# Designing a minibinder against a bacterial protein E-like domain

The target is a bacterial protein containing a surface-adhesin protein E-like domain, and the sequence here may cover just one domain of it.

Target sequence: MKIKNVRSIICLVLFFLFANQAWAADWIFYTSSNIGKEYYDKTSIKKVDKNIVSVWIKIILNEDAKTNNFLSLRSIGKAPRHPDMLNHQLMLIEIDCVNDKVKSSHMTINDAKGVVVAPEPKSFIGKWNAIPFDSNADKLKNIVCSAGKSLKTIKK

The site spans helices, strands and loops. Our starting binder has 86 residues and meets it mainly through two helices.

Starting design: SSSSSSSNSSQFKEFQKKLAKLDRNFRKILSKIRKKSSDDDDDDDDDDDDDDDDDESEDLEEEIREQRERKVWELLQEIPQYNMLS

This is the structural model for those sequences.
Amino acid sequence: MKIKNVRSIICLVLFFLFANQAWAADWIFYTSSNIGKEYYDKTSIKKVDKNIVSVWIKIILNEDAKTNNFLSLRSIGKAPRHPDMLNHQLMLIEIDCVNDKVKSSHMTINDAKGVVVAPEPKSFIGKWNAIPFDSNADKLKNIVCSAGKSLKTIKK
Amino acid sequence: SSSSSSSNSSQFKEFQKKLAKLDRNFRKILSKIRKKSSDDDDDDDDDDDDDDDDDESEDLEEEIREQRERKVWELLQEIPQYNMLS
């Protein structure tokens, strides 16, 4: 046996190092709605301005929501062949933690493999809305604004 | 009593009505643009303005297409946005 064990060990170490870097999203269920089950990506929570935190959410669409998304996409010539090819929406949610407002700044409609079927148009602009008490957005706000406060509470 | 089933059906029915109204409105706008372009062609055929009219019509139709896509996406966001605010 020549130097096979050393090279094999080095390849395994490099493989584990690269494999550990492959994991990005961490989807956590936080609510159910009329269009499906909703998750947020814990790893995507970031501060984008003084008082504004962003997070990606995934909405795994139920059958009625798939039909609704399909009809809308068909009206603009972007529908897939069948509604069941649609799986989920991804939305970038921005929350103003001081003024209690929420905005969706991006939305895509995706298939079961996570391939984008349709992105928002280039001219799409989300709107800020006030967050009602005990709403689903209020739940999301409490999750993401708490994370931002924890990072800021550390004094120098 | 049937609030979960009735609520989902009502929300999606209202959405579909809004989508149909949007489709009708954009079809009317596109029909008027194409009819106006045809009426202008009846008048005079010696003018270079016909080429300019074709370019303007294509730019206008593309802008209308973009507005339609934006409004459809605003409709698509209404249900998830309502659910977030509920």

On the target, the binder's first helix lies against Ile35 and a helical stretch from Asp64 to Ser72. Its second helix runs from target Ile76 across Met107 and Met91, and the chain ends beside target Asn136.

Every structure and binding outcome here comes from a computer model, and none is measured in the laboratory. In each round, a script makes one or two swaps in the best design so far, and we compare the result with that design.

## Round 1: D50F

Does D50F make the binder stick better to the target?

Prediction: No, binding stays roughly where it is.

Binder position 50 sits in an acidic loop, and neither aspartate nor phenylalanine makes lasting contact with the target. The aromatic ring presumably has nothing to bury itself against. Elsewhere, binder Arg70 loses its hydrogen bond to target Ser123. We keep the starting design.

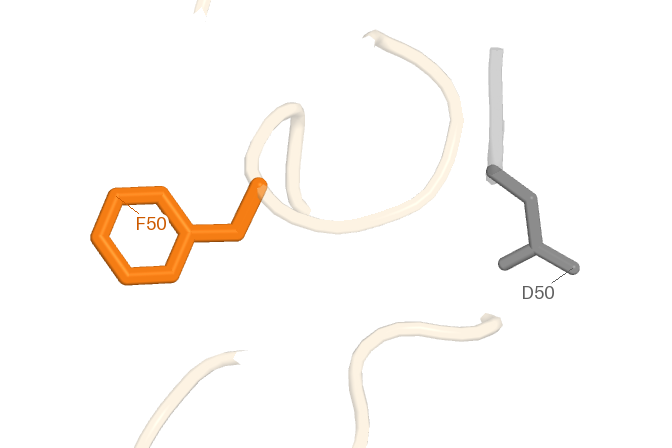
D50F, with the old binder laid onto the new pose, the old side chain gray and the new one orange; target residues, blue in these close-ups, are too distant to appear. The close-ups each come from a single predicted structure, whose polar contacts are dashed; a bond that most other predictions lack is treated as absent in the text.

## Round 2: P80V

Should we expect P80V to leave binding intact, or change it?

Prediction: Change it, for the better.

Binder Pro80, in the second helix, rests against target Ile35 and Met91, while valine keeps only Met91. Other contacts shift too. Binder Asp23 and Asn83 gain hydrogen bonds to target Ser75 and the Asn34 backbone, and binder Met84 reaches target Val102. Binder Gln11 and Gln77 lose hydrogen bonds, and binder Ile79 leaves target Ile35.

Why might this help? Proline lacks the backbone NH that a helix uses for hydrogen bonding. Valine restores it and remains nonpolar, which may let the helix settle more favorably. P80V is carried forward.

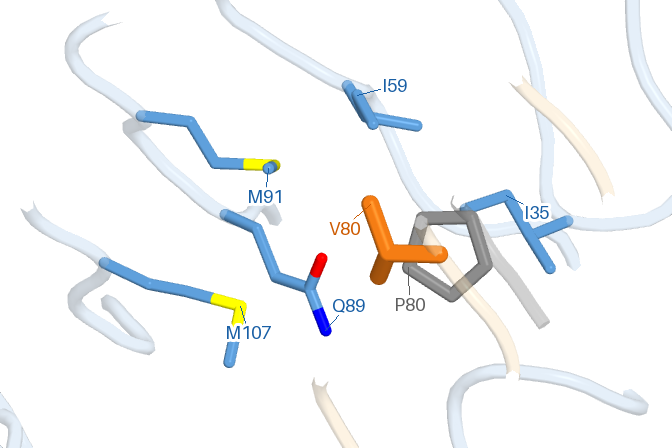
P80V beside target Ile35, Ile59, Gln89, Met91 and Met107.

## Round 3: R70K

Is binding lost with R70K?

Prediction: No, it is preserved.

In the second helix, binder Arg70 now only grazes target Pro121 and Ser123, and lysine just brushes Ser123. The swap keeps the positive charge at a position that seems to contribute little. Binder Asn83 gains hydrogen bonds to target Ser33 and Glu38, without a predicted benefit. We keep Arg70.

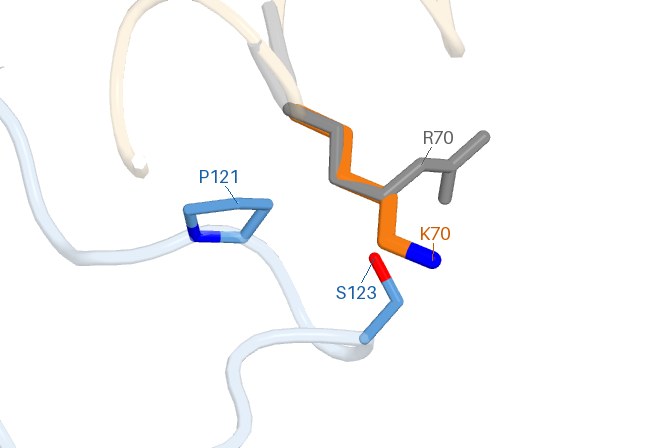
R70K beside target Pro121 and Ser123.

## Round 4: L85Q

Is binding preserved, improved or reduced following L85Q?

Prediction: Preserved.

Binder Leu85, at the end of the second helix, lies against target Asn129 and Pro132. Glutamine keeps Pro132 and hydrogen-bonds to the backbone of target Ala130, while binder Gln81 picks up target Asn129. Polar contacts plausibly make up for lost nonpolar packing along this loop. Leu85 stays.

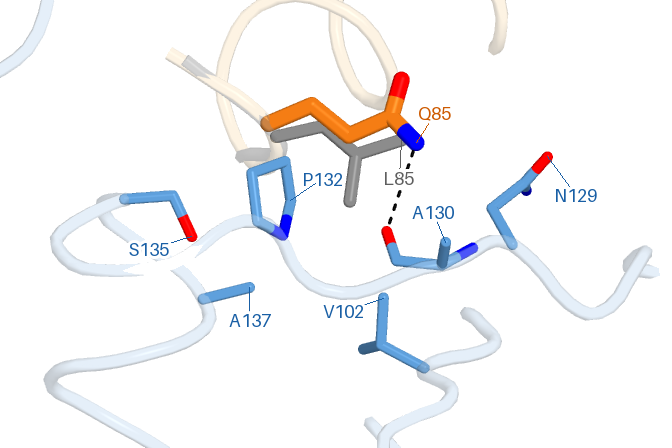
L85Q among target Asn129, Ala130, Pro132 and their neighbors.

## Round 5: Q77D and I79F

Is Q77D with I79F a neutral change as far as binding goes?

Prediction: No, it is beneficial.

Both swaps are in the second helix. Binder Gln77 touches target Phe124, and aspartate keeps that contact while adding a hydrogen bond to target Ser104. Binder Ile79 only skims target Asn68, whereas phenylalanine settles against target Ile35.

Nearby, binder Val80 also reaches target Ile35, binder Gln81 bonds to target Ser104, and binder Met84 meets target Ile57. The contacts gained elsewhere in round 2 disappear.

Better nonpolar cover for Ile35 and hydrogen-bond partners for Ser104 could each help, but we cannot divide the credit between the swaps. Both join Val80 in the best design so far.

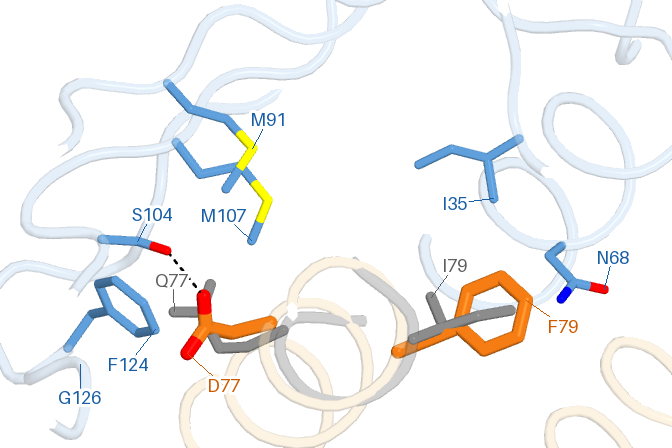
Q77D and I79F with target Ile35, Asn68, Ser104, Phe124 and nearby residues.

## Round 6: Q16A and L19F

Do Q16A and L19F together make the binder stick better?

Prediction: No, they make binding worse.

In the first helix, binder Gln16 hydrogen-bonds to target Asn68 and leans on target Leu71. Alanine does neither. Binder Leu19 contacts target Leu71 and Ser72, while phenylalanine lies against Asn68 and Ser72.

Both positions thus let go of Leu71. Uncovering that nonpolar side chain and losing the hydrogen bond may explain the decline, though either swap could be responsible. Neither is kept.

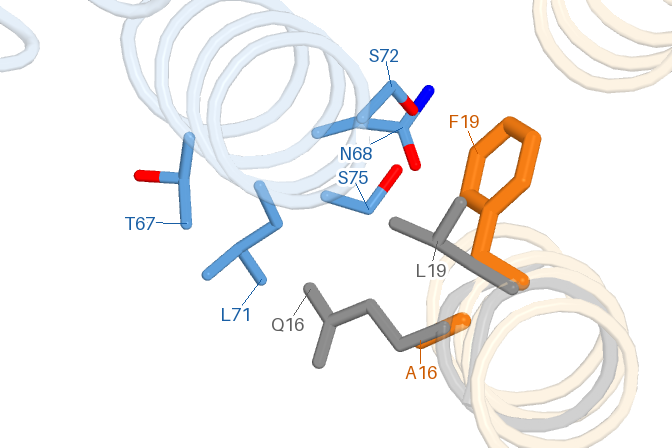
Q16A and L19F beside target Thr67, Asn68, Leu71, Ser72 and Ser75.

## Round 7: E69A and S86Q

Should we expect E69A with S86Q to leave binding intact, or change it?

Prediction: Leave it intact.

Binder Glu69, in the second helix, forms a salt bridge with target Lys78 and touches target Ile76 and Pro121. Alanine gives up the bridge but keeps both other contacts. Salt bridges often earn little when they compete with water, which may apply here.

At the binder's last position, serine and glutamine make the same backbone hydrogen bond to target Asn136, a bond that needs no particular side chain. We take neither swap.

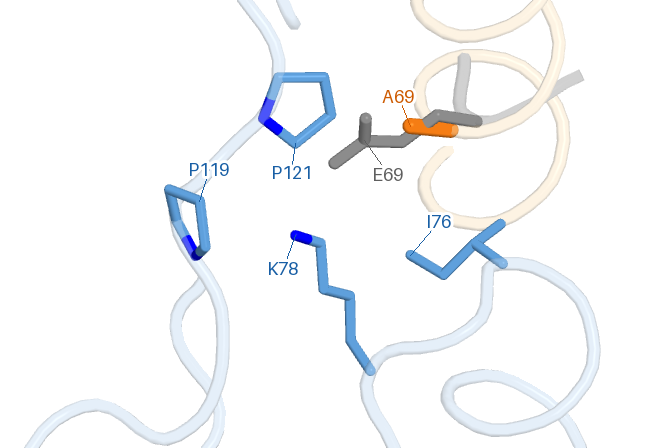
E69A beside target Ile76, Lys78, Pro119 and Pro121.

## Round 8: W73F and Q81M

Is binding lost with W73F and Q81M?

Prediction: No, it holds steady.

Binder Trp73, in the second helix, nestles among target Met107, Ile109 and the stretch from Ala118 to Pro121. Phenylalanine reaches all the same residues, suggesting that a smaller aromatic ring can serve this largely nonpolar patch.

Farther along, binder Gln81 hydrogen-bonds to target Ser104, whereas methionine rests against target Lys103. The pair offers no predicted advantage and is set aside.

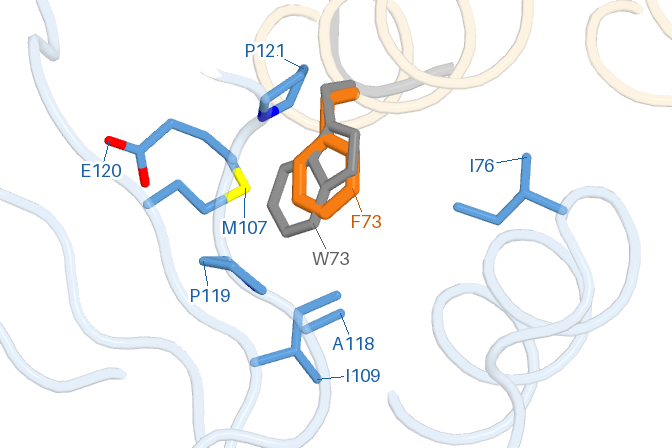
W73F among target Ile76, Met107, Ile109 and Ala118 through Pro121.

## Round 9: F12L and Q16S

Is binding preserved, improved or reduced following F12L and Q16S?

Prediction: Reduced.

Binder Phe12, in the first helix, spreads across target Ile35, Asp64, Ala65 and Asn68. Leucine retains only Asn68. One turn along, serine loses Gln16's hydrogen bond to target Asn68 and scarcely reaches target Leu71.

The smaller side chains probably leave this surface poorly covered. As in round 6, shortening Gln16 accompanies weaker predicted binding, but a second swap again prevents us from blaming it alone. Both swaps are dropped.

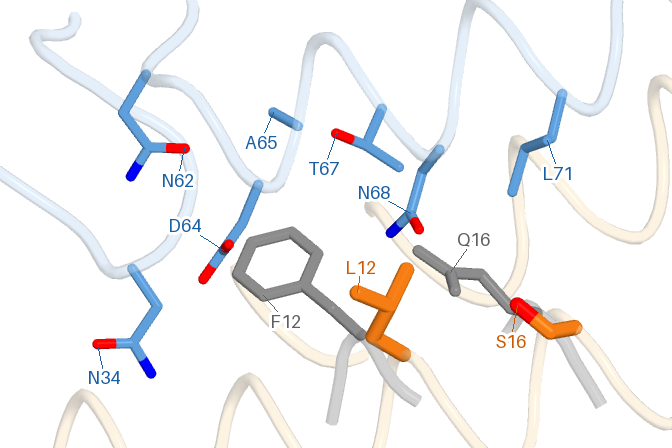
F12L and Q16S with target Asp64, Ala65, Asn68, Leu71 and their neighbors.

## Round 10: F12Y and M84L

Is F12Y with M84L a neutral change for binding?

Prediction: Yes, it is neutral.

At binder position 12, tyrosine keeps the ring's contacts with target Asp64, Ala65 and Asn68. It loses target Ile35 but hydrogen-bonds to the backbones of target Asn34 and Ala65.

Near the end of the second helix, binder Met84 fits against target Ile57, Ile93 and Ala137. Leucine loses this packing yet keeps the backbone hydrogen bonds to target Asn136 and Ala137. The swaps might offset each other, or each might matter little. Neither is adopted.

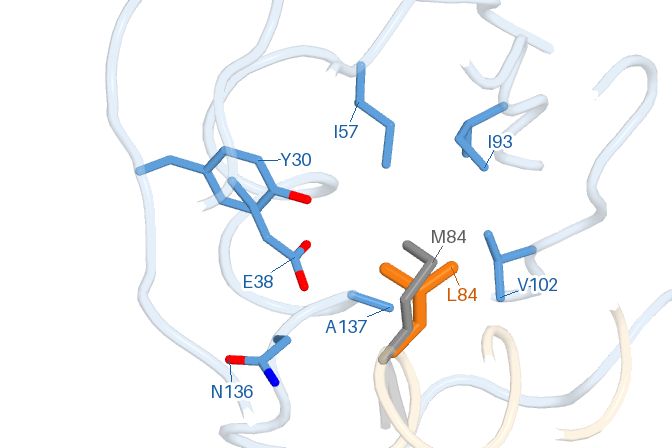
M84L among target Ile57, Ile93, Asn136, Ala137 and surrounding residues.

## Round 11: L85Q

Does L85Q make the binder stick better, now that Asp77 and Phe79 are in place?

Prediction: No, binding is about the same.

Binder Gln85 again gives up leucine's contact with target Asn129, gains a hydrogen bond to the target's Ala130 backbone and keeps target Pro132. Seeing this in two backgrounds suggests that the position accepts either chemistry. We retain leucine.

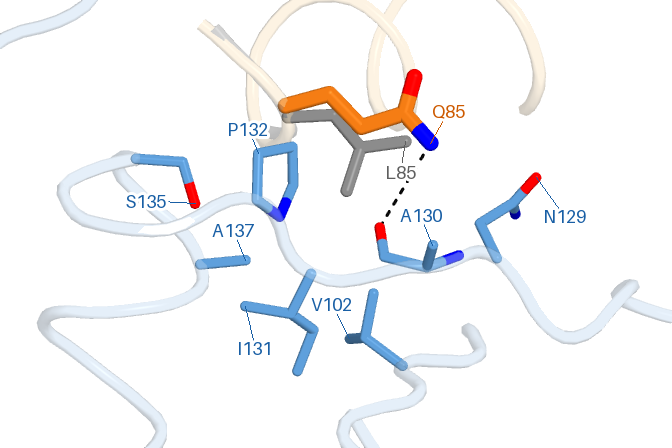
L85Q beside target Asn129, Ala130, Ile131 and Pro132.

## Round 12: Q11E and Q81S

Should we expect Q11E with Q81S to leave binding intact, or change it?

Prediction: Leave it intact.

In the first helix, binder Gln11 only brushes target Asn34, while glutamate hydrogen-bonds to it. In the second, serine loses Gln81's bond to target Ser104 and makes just a glancing contact with target Asn129.

Binder Asp77 also loses its bond to Ser104, and binder Asp23 gains one to target Ser75. The Ser104 bonds therefore look dispensable, at least when others form. The best design so far is unchanged.

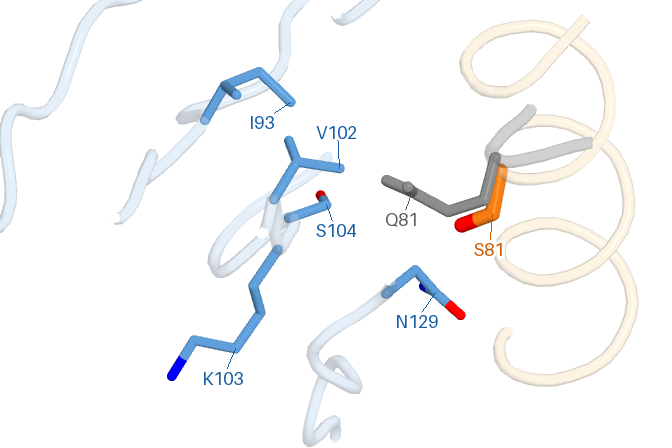
Q81S with target Ile93, Val102, Lys103, Ser104 and Asn129.

## Round 13: F12Y and E69A

Is binding lost with F12Y and E69A?

Prediction: No, it is maintained.

Binder Tyr12 again trades contact with target Ile35 for hydrogen bonds to the target's Asn34 and Ala65 backbones. Binder Ala69 stays against target Ile76 and Pro121, without the salt bridge to target Lys78. With different partners than before, both swaps again appear tolerated. We carry neither forward.

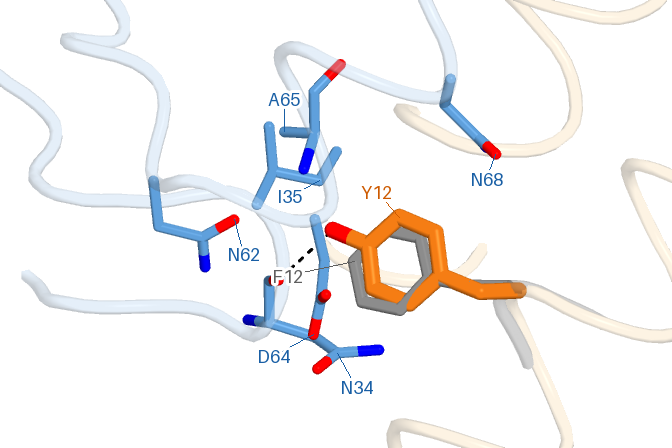
F12Y among target Asn34, Ile35, Asn62, Asp64, Ala65 and Asn68.

## Round 14: D50F

Is binding preserved, improved or reduced following D50F in the best design so far?

Prediction: Preserved.

As in round 1, neither side chain at this binder loop position engages the target, which probably explains why such different chemistry matters so little. Asp50 stays.

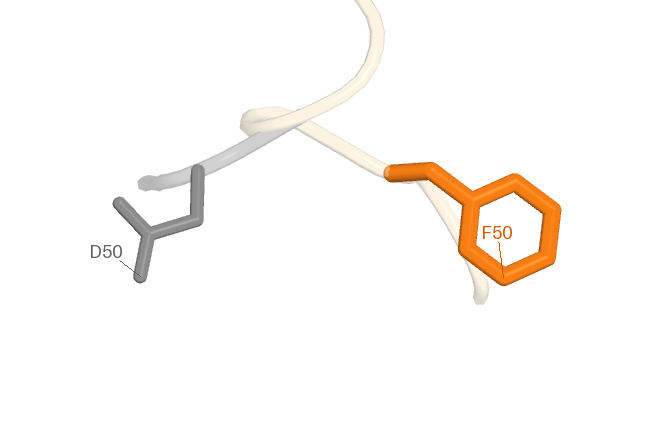
D50F, with the old binder laid onto the new pose and no target residue near enough to draw.

## Round 15: F15I

Is F15I a neutral change as far as binding goes?

Prediction: No, it is detrimental.

Binder Phe15, in the first helix, lies against target Asn68, which isoleucine hardly reaches. Binder Phe12 also loses target Ala65, and binder Met84 loses target Ile57. New contacts from the second helix to target Ala65, Ile76 and Ile109 apparently do not compensate.

This swap comes alone, so we can assign the predicted loss to it. A flat ring likely covers Asn68 better than a short, branched side chain does. Phe15 stays.

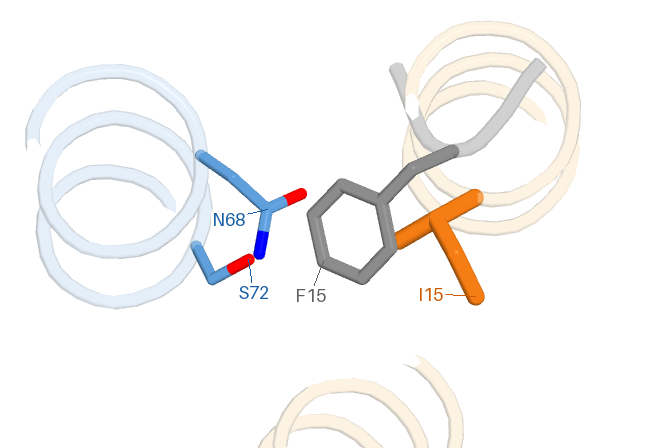
F15I beside target Asn68 and Ser72.

## The final design

The best design overall comes from round 5 and carries Q77D, I79F and P80V. Its predicted binding is far better than the starting design's, and the model is confident in its interface.

Final design: SSSSSSSNSSQFKEFQKKLAKLDRNFRKILSKIRKKSSDDDDDDDDDDDDDDDDDESEDLEEEIREQRERKVWELLDEFVQYNMLS

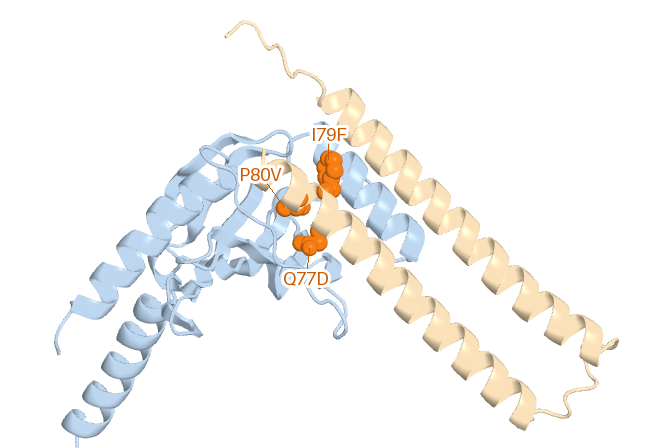
The whole final complex, with the target pale blue, the binder pale orange and the side chains that differ from the start shown as orange spheres.

## What does this target want from a binder?

On the binder's first helix, the predictions favor broad coverage of the target helix: Phe15 against target Asn68, and phenylalanine or tyrosine at position 12. They also favor keeping binder Gln16 and Leu19 over target Leu71, although the evidence for positions 12, 16 and 19 comes from paired swaps.

On the second helix, they favor valine over proline at position 80, beside target Met91, and the combination of binder Asp77 near target Ser104 with binder Phe79 on target Ile35. Position 73 covers the patch around target Met107 and Ile109 with either tryptophan or phenylalanine. Binder positions 84 and 86 hold target Asn136 through backbone hydrogen bonds that survive the side-chain swaps tried.

Binder positions 11, 50, 69, 70, 81 and 85 accept the alternatives tested, and an extra hydrogen bond often brings no predicted gain. What the predictions most consistently advise against is shrinking the first helix's side chains where they cover target Asn68 and Leu71.